# Shaping a minibinder against a PX domain

The starting design is a helical minibinder of 86 residues, and its target is a PX domain-containing protein from Boreoeutheria, possibly just one domain of it. Every structure and binding effect described here is a computational prediction, not a measurement.

Target sequence: MSDTAVADTRRLNSKPQDLTDAYGPPSNFLEIDIFNPQTVGVGRARFTTYEVRMRTNLPIFKLKESCVRRRYSDFEWLKNELERDSKIVVPPLPGKALKRQLPFRGDEGIFEESFIEERRQGLEQFINKIAGHPLAQNERCLHMFLQEEAIDRNYVPGKS

Starting design: SRLRRLLRRAMRDLFDAPPLAKEFKSEREKREIIERLYAYMRAHPERFLDGMEQLFENNAGFSPRFRRRMLRRARRLVREAKAENQ

Modelled complex:
Amino acid sequence: MSDTAVADTRRLNSKPQDLTDAYGPPSNFLEIDIFNPQTVGVGRARFTTYEVRMRTNLPIFKLKESCVRRRYSDFEWLKNELERDSKIVVPPLPGKALKRQLPFRGDEGIFEESFIEERRQGLEQFINKIAGHPLAQNERCLHMFLQEEAIDRNYVPGKS
Amino acid sequence: SRLRRLLRRAMRDLFDAPPLAKEFKSEREKREIIERLYAYMRAHPERFLDGMEQLFENNAGFSPRFRRRMLRRARRLVREAKAENQ
């Protein structure tokens, strides 16, 4: 809704050019795929992780390609960090679907394949929108989220 | 029945707690879901308890004190449901 809307990475991204396109430099791109969901743990300790893969030619990112595993609460952490004292209007995460987790449906709740896929799509939209935002690209939390194997929640906040 | 009333009270407390309170469209929806929860607990008491435990394990937005209280109540409800099913 805001004129200062979160950047839409689809407008920033173009396909990486291959060697057969000899007439121009490749356009800037930033692509983030979320895939390979895995449910970890048993019983009460179960949770789902996703593989988060970034590919980019943007020089602000240390790595041109990274792949890390993240769970929903890691995305919540990222959203909260970006909203702290920032002028960034952070896009919504897919909902926690707490009502779906109530035991009255006779299914696996948030571990159903359809829910995991729906959440995957929402998380992918979220991260692509925010990772393309110029102000978010200056934040250490975004770089750590996309590139470091483990998130240090006690990091020193600030610009990268 | 007494068991139904106890479940209704416990689920009302859960539904009114901040993380979950925003999920409902109306009081009618809450009542309808509560009746489904009761039927499910009576038919599948072990699955009901597992589901309640998983709700709290997967959602840190509930305070630890509230989680402990609600799980204690859920275990009591399941014990009574199993006794009535005998």
């Amino acid at each position: 809704m805001s004129d200062t809307a979160v950047a839409d990475t689809r407008r920033l991204n173009s396909k990486p050019q291959d060697l057969t396109d000899a007439y121009g430099p490749p356009s800037n791109f930033l692509e983030i795929d979320i895939f390979n969901p895995q449910t970890v743990g048993v019983g009460r300790a179960r949770f789902t992780t996703y593989e988060v893969r970034m590919r980019t030619n943007l020089p602000i990112f240390k790595l041109k390609e990274s792949c890390v595993r993240r769970r929903y609460s890691d995305f919540e952490w990222l959203k909260n960090e970006l909203e702290r004292d920032s002028k960034i209007v952070v896009p919504p995460l897919p909902g926690k679907a707490l009502k779906r987790q109530l035991p009255f449906r006779g299914d696996e709740g948030i571990f159903e394949e359809s829910f995991i896929e729906e959440r995957r799509q929402g998380l992918e939209q979220f991260i692509n929108k925010i990772a393309g935002h110029p102000l978010a690209q200056n934040e250490r939390c975004l770089h750590m989220f996309l590139q470091e194997e483990a998130i240090d929640r006690n990091y020193v906040p600030g610009k990268s | 029945s007494r068991l139904r009333r106890l479940l209704r009270r416990a689920m009302r407390d859960l539904f009114d707690a901040p993380p979950l309170a925003k999920e409902f469209k109306s009081e009618r929806e809450k009542r309808e879901i509560i009746e489904r929860l009761y039927a499910y607990m009576r038919a599948h008491p072990e699955r009901f308890l597992d589901g309640m435990e998983q709700l709290f394990e997967n959602n840190a937005g509930f305070s630890p004190r509230f989680r402990r209280r609600m799980l204690r109540r859920a275990r009591r409800l399941v014990r009574e449901a199993k006794a009535e099913n005998q």

Much of the binder gathers around target residues L98 to F104. Binder F15, in helix 1, touches target L102, and the following loop lies against target L98 and K99. Helix 2 covers target P103 and F104, and its E29 forms a salt bridge with target K99. Helix 3 reaches target R44, Q101, P103, I110 and F111.

Each variant is compared with the baseline, the best design so far. Replacements are always in the binder, and target residues are labelled as such.

## 1. E53→Q

Problem: E53, in helix 3, forms a salt bridge with target R44. What happens when glutamine keeps its shape but drops its charge?

Solution: Binding is expected to stay about the same, so the baseline stands. Q53 still rests against target R44, while binder Q54 loses touch with target F111. The salt bridge appears dispensable.

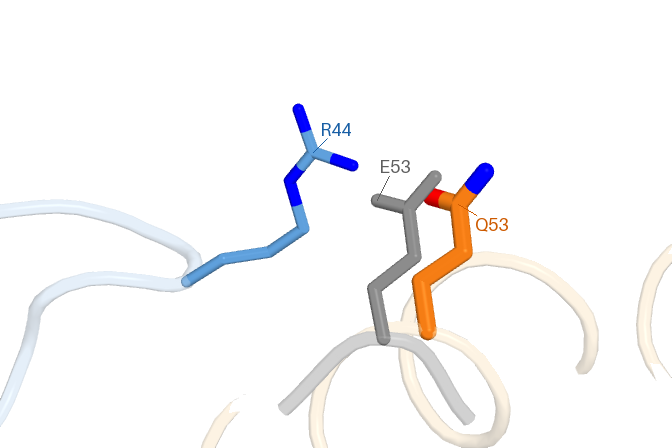
E53→Q beside target R44, with the old side chain gray, the new one orange and the target blue. Throughout, dashed lines are the polar contacts of just the one model drawn; a bond that most other predictions lack is treated as absent in the text.

## 2. L6→R

Problem: L6, in helix 1, has no lasting contact with the target. Does a charged arginine here matter?

Solution: The predicted effect is negligible, and L6 stays. Arginine finds no steady partner either, probably because it lies away from the interface.

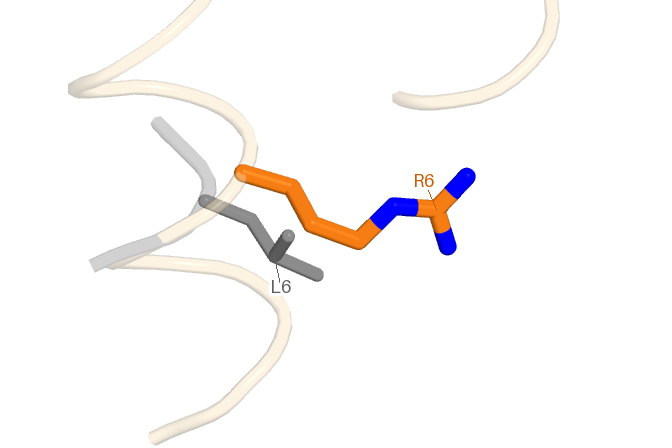
L6→R, with no target residue near enough to draw.

## 3. R36→Y

Problem: R36, in helix 2, lies against target F104. How does tyrosine fare next to that aromatic ring?

Solution: It is expected to hurt and is dropped. The variant cannot be placed reliably on the target, so its contacts offer no explanation. A rigid ring may fit less easily than arginine's flexible chain.

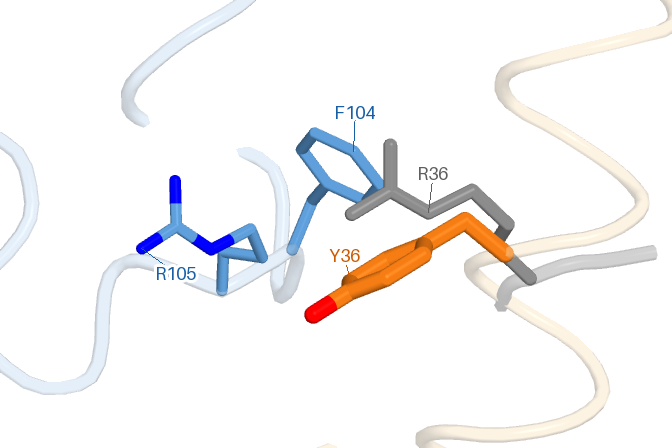
R36→Y with target F104 and R105.

## 4. Q54→M

Problem: Q54, in helix 3, touches target F111. What does the more hydrophobic methionine do?

Solution: It should neither help nor hurt, and the baseline is unchanged. M54 settles against target R44 instead, suggesting that the original contact is minor or replaceable.

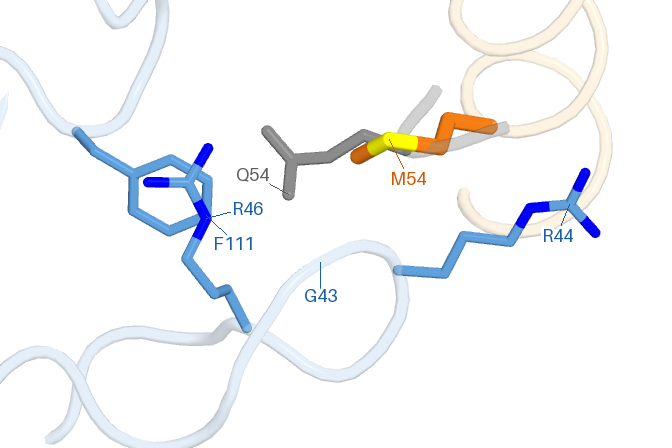
Q54→M among target G43, R44, R46 and F111.

## 5. L20→W

Problem: L20, in the loop after helix 1, makes a hydrophobic contact with target L98. What if it becomes a much larger tryptophan?

Solution: This replacement is expected to hurt, so leucine remains. No dependable bound arrangement emerges, perhaps because the double ring is too bulky for this spot.

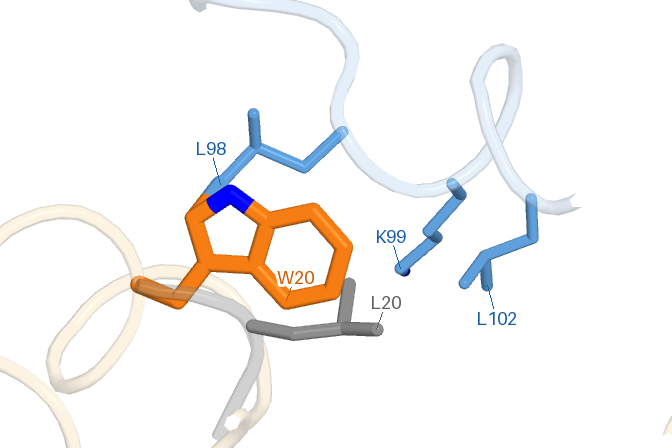
L20→W near target L98, K99 and L102.

## 6. E57→Q

Problem: E57, in helix 3, leans on target R44. Does its negative charge matter?

Solution: Little change is expected, and glutamine is not adopted. Q57 keeps the contact with target R44, which therefore seems not to depend on charge.

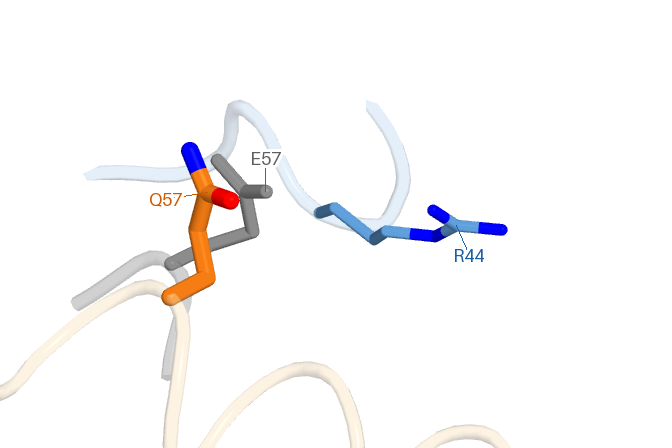
E57→Q next to target R44.

## 7. F24→I

Problem: F24, in the loop before helix 2, rests on target K99. What comes of trading its ring for branched isoleucine?

Solution: The trade is expected to hurt, and F24 is kept. The variant's position on the target is uncertain. Plausibly, a flat ring covers lysine's hydrocarbon stem better than a shorter, branched chain does.

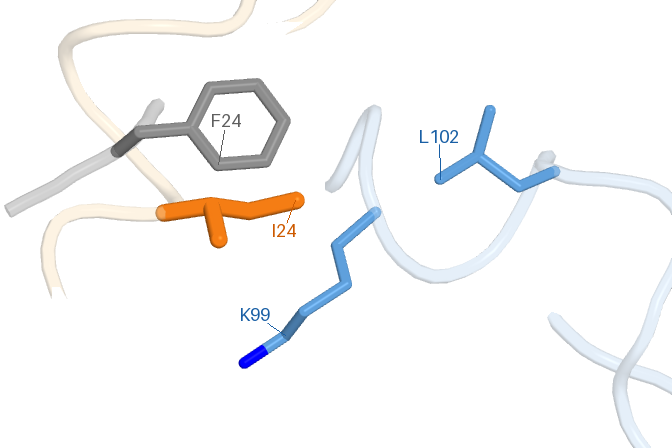
F24→I with target K99 and L102.

## 8. E57→V

Problem: E57 reaches target R44 with a long, polar side chain. How does short, nonpolar valine compare?

Solution: Predicted binding is about level, so E57 stays. Valine only grazes target R44. Together with the glutamine result, this suggests that position 57 contributes little in this baseline.

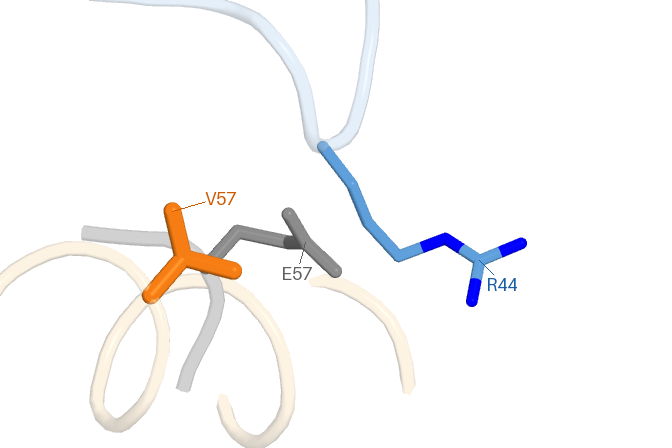
E57→V beside target R44.

## 9. F15→A

Problem: F15, in helix 1, meets target L102. What follows from trimming it to alanine?

Solution: Removing the ring is expected to hurt, and the baseline holds. The model finds no convincing way to seat this variant. Alanine probably leaves a hydrophobic gap, either at the interface or within the binder.

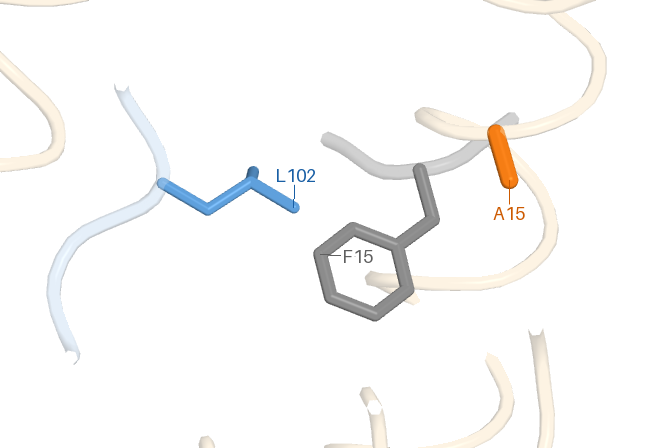
F15→A near target L102.

## 10. N59→W

Problem: N59, in the loop after helix 3, touches target L98 and hydrogen-bonds to target Q101. How does tryptophan do here?

Solution: It is expected to hurt and is set aside. There is no trustworthy complex to inspect, but a large ring would likely struggle to reproduce the small amide's hydrogen bond.

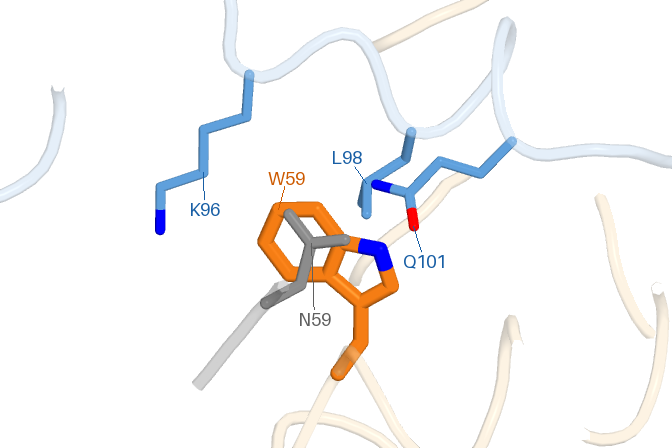
N59→W with target K96, L98 and Q101.

## 11. E53→Y

Problem: E53 pairs its charge with target R44. What happens with an aromatic tyrosine in its place?

Solution: Tyrosine is expected to help, and this variant becomes the baseline. Y53 lies against target R44, now joined by binder L49 and D50, with D50 supplying a salt bridge. Binder Q54 lets go of target F111.

Glutamine also removed the charge but brought no gain, so the ring is the likely cause. Aromatic faces suit arginine's flat, positive end, and the newly engaged neighbours may add to the benefit.

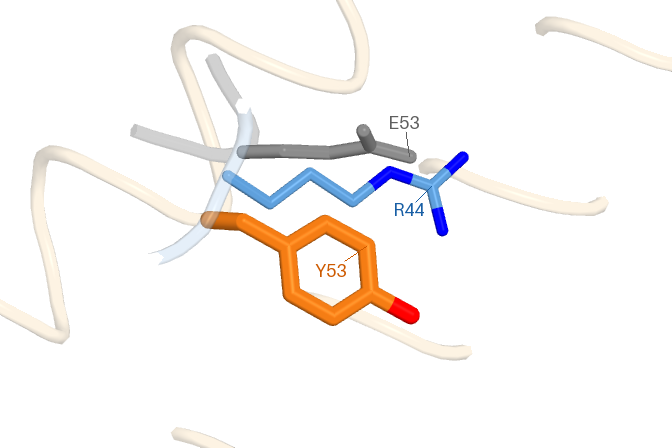
E53→Y next to target R44.

## 12. L37→F

Problem: L37, in helix 2, sits against target P103 and F104. How does a larger hydrophobic residue, phenylalanine, fare?

Solution: It is expected to hurt badly, so L37 remains. The binder no longer has a well-defined placement, which suggests a snug site with little room for a ring.

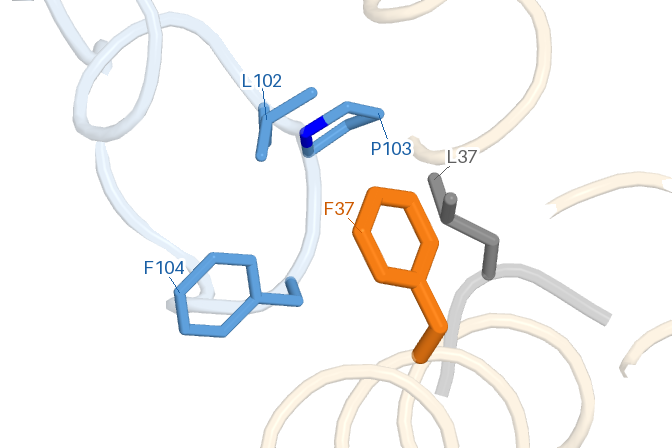
L37→F among target L102, P103 and F104.

## 13. N58→D

Problem: In the current baseline, N58 of helix 3 hydrogen-bonds to the backbone of target R46 and touches target F47 and I110. What does similarly shaped aspartate do?

Solution: This small replacement is expected to hurt greatly and is discarded. Its contacts cannot be read with confidence. Aspartate lacks the amide's hydrogen-bond donor and brings charge near hydrophobic residues, and either could be costly.

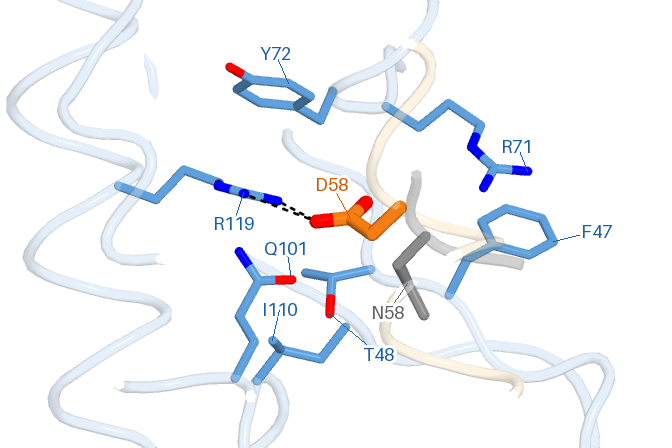
N58→D with nearby target residues including F47, R71, Q101 and I110.

## 14. D50→P

Problem: D50, in helix 3, now forms a salt bridge with target R44. What is the effect of proline?

Solution: Proline is expected to hurt severely, and D50 stays. No reliable binding mode appears. Proline cannot make the salt bridge and may also distort the helix, but this variant does not separate those effects.

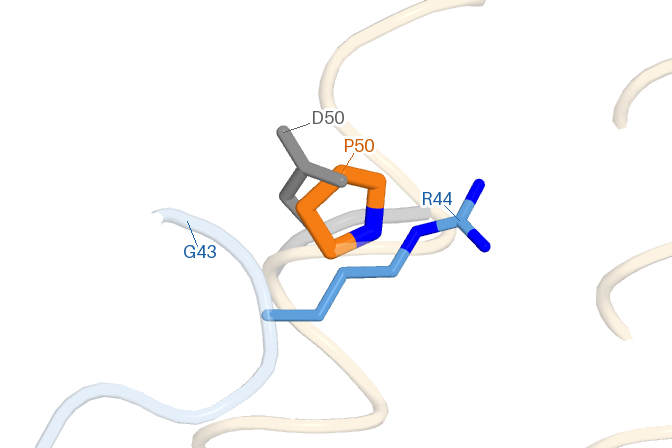
D50→P laid onto the earlier design's pose, with target G43 and R44.

## 15. N58→W

Problem: Besides bonding to the backbone of target R46, N58 borders hydrophobic target F47 and I110. How does tryptophan suit that setting?

Solution: It is expected to hurt a great deal and is not kept. The bound geometry is again unclear. Since aspartate also fared poorly, the site seems to favor a compact, neutral hydrogen-bond donor.

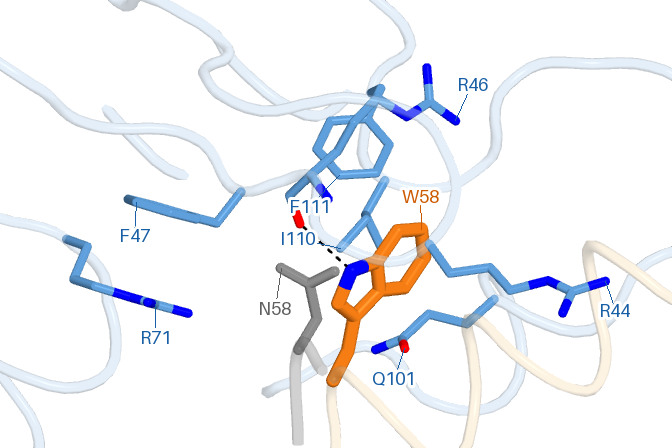
N58→W amid target residues including R46, F47, I110 and F111.

## 16. L55→S

Problem: L55, in helix 3, presses against target Q101. What changes with a small, polar serine?

Solution: Leucine stays, because serine is expected to hurt substantially. The prediction settles on no clear complex. Although target Q101 is polar, leucine's nonpolar bulk probably fills space that serine leaves empty.

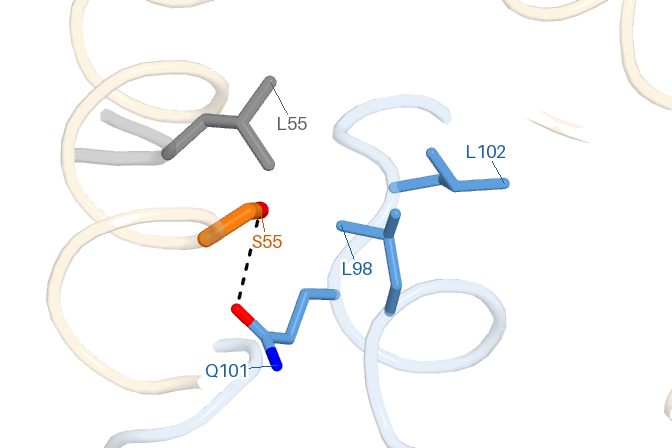
L55→S near target L98, Q101 and L102.

## 17. G51→W

Problem: G51, in helix 3, only brushes target Q101 and P103. What happens when the smallest residue becomes the largest?

Solution: The replacement is expected to help greatly, and it joins Y53 in the baseline. W51 hydrogen-bonds to the backbone of target Q101 and lies against target L102 and P103. It likely fills a vacant space, combining a broad hydrophobic surface with a ring NH that can donate a hydrogen bond.

Other contacts shift too. Binder E23 gains target K96 but loses its backbone hydrogen bond to target K99, and binder F24 moves from target K99 to L98. Target L102 now meets binder I33 and no longer touches binder F15.

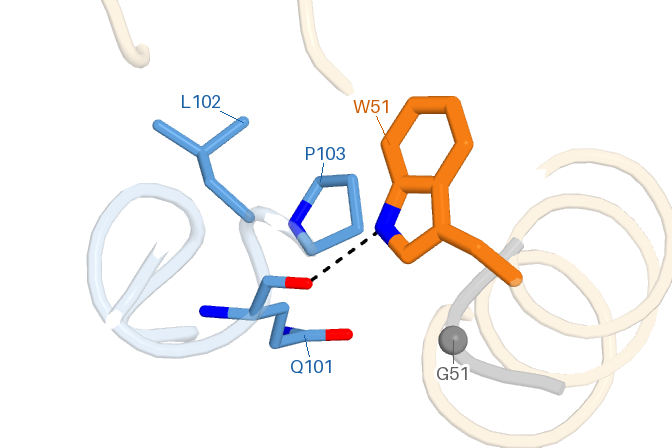
G51→W with target Q101, L102 and P103.

## 18. R36→L

Problem: R36 still lies against target F104. How does uncharged leucine compare?

Solution: No appreciable change is expected, so arginine is retained. L36 keeps the contact with target F104. An aliphatic surface seems sufficient here, whereas tyrosine's ring was unfavorable in the starting design.

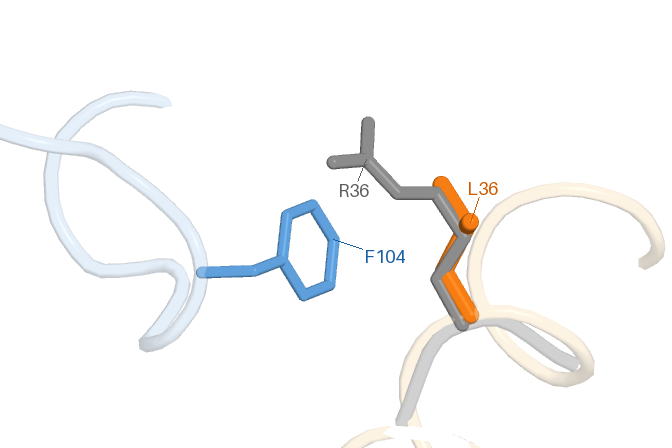
R36→L beside target F104.

## What this target wants from a binder

The best design carries G51→W/E53→Y and is predicted to bind far better than the start.

Final design: SRLRRLLRRAMRDLFDAPPLAKEFKSEREKREIIERLYAYMRAHPERFLDWMYQLFENNAGFSPRFRRRMLRRARRLVREAKAENQ

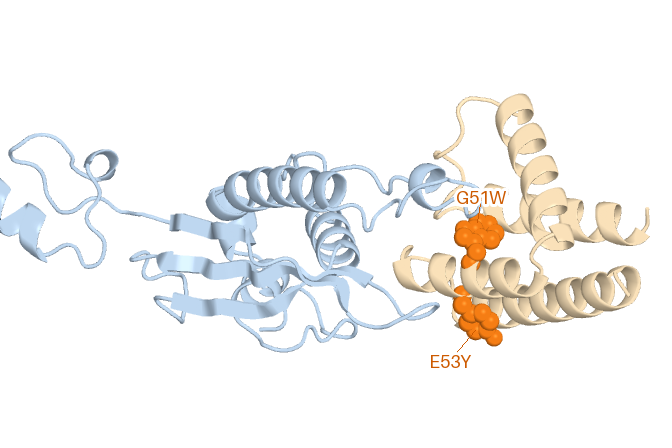
The final complex, with the target pale blue, the binder pale orange and the side chains from G51→W/E53→Y as orange spheres.

The predictions favor close hydrophobic cover of target L98 to F104. Tryptophan at binder position 51 brings the largest gain, alongside leucines at 20, 37 and 55 and phenylalanine at 24. Binder F15 was also preferred over alanine, though it no longer touches the target in the final model.

Around target R44, they favor tyrosine at binder position 53 and aspartate at 50. At 58 and 59, they favor small amides, which hydrogen-bond to the backbone of target R46 and to target Q101, respectively.

Binder positions 6, 54 and 57 look tolerant, and 36 accepts arginine or leucine. However, E57 was varied only in the starting design. In the final one it touches target A45 and F47 and forms a salt bridge with target R71, so that freedom may not carry over.

The predictions argue against larger rings at binder positions 20, 36, 37, 58 and 59, smaller side chains at 15, 24 and 55, negative charge at 58 and proline at 50. They favor added bulk where there appears to be room, and the existing shape where the fit already seems close.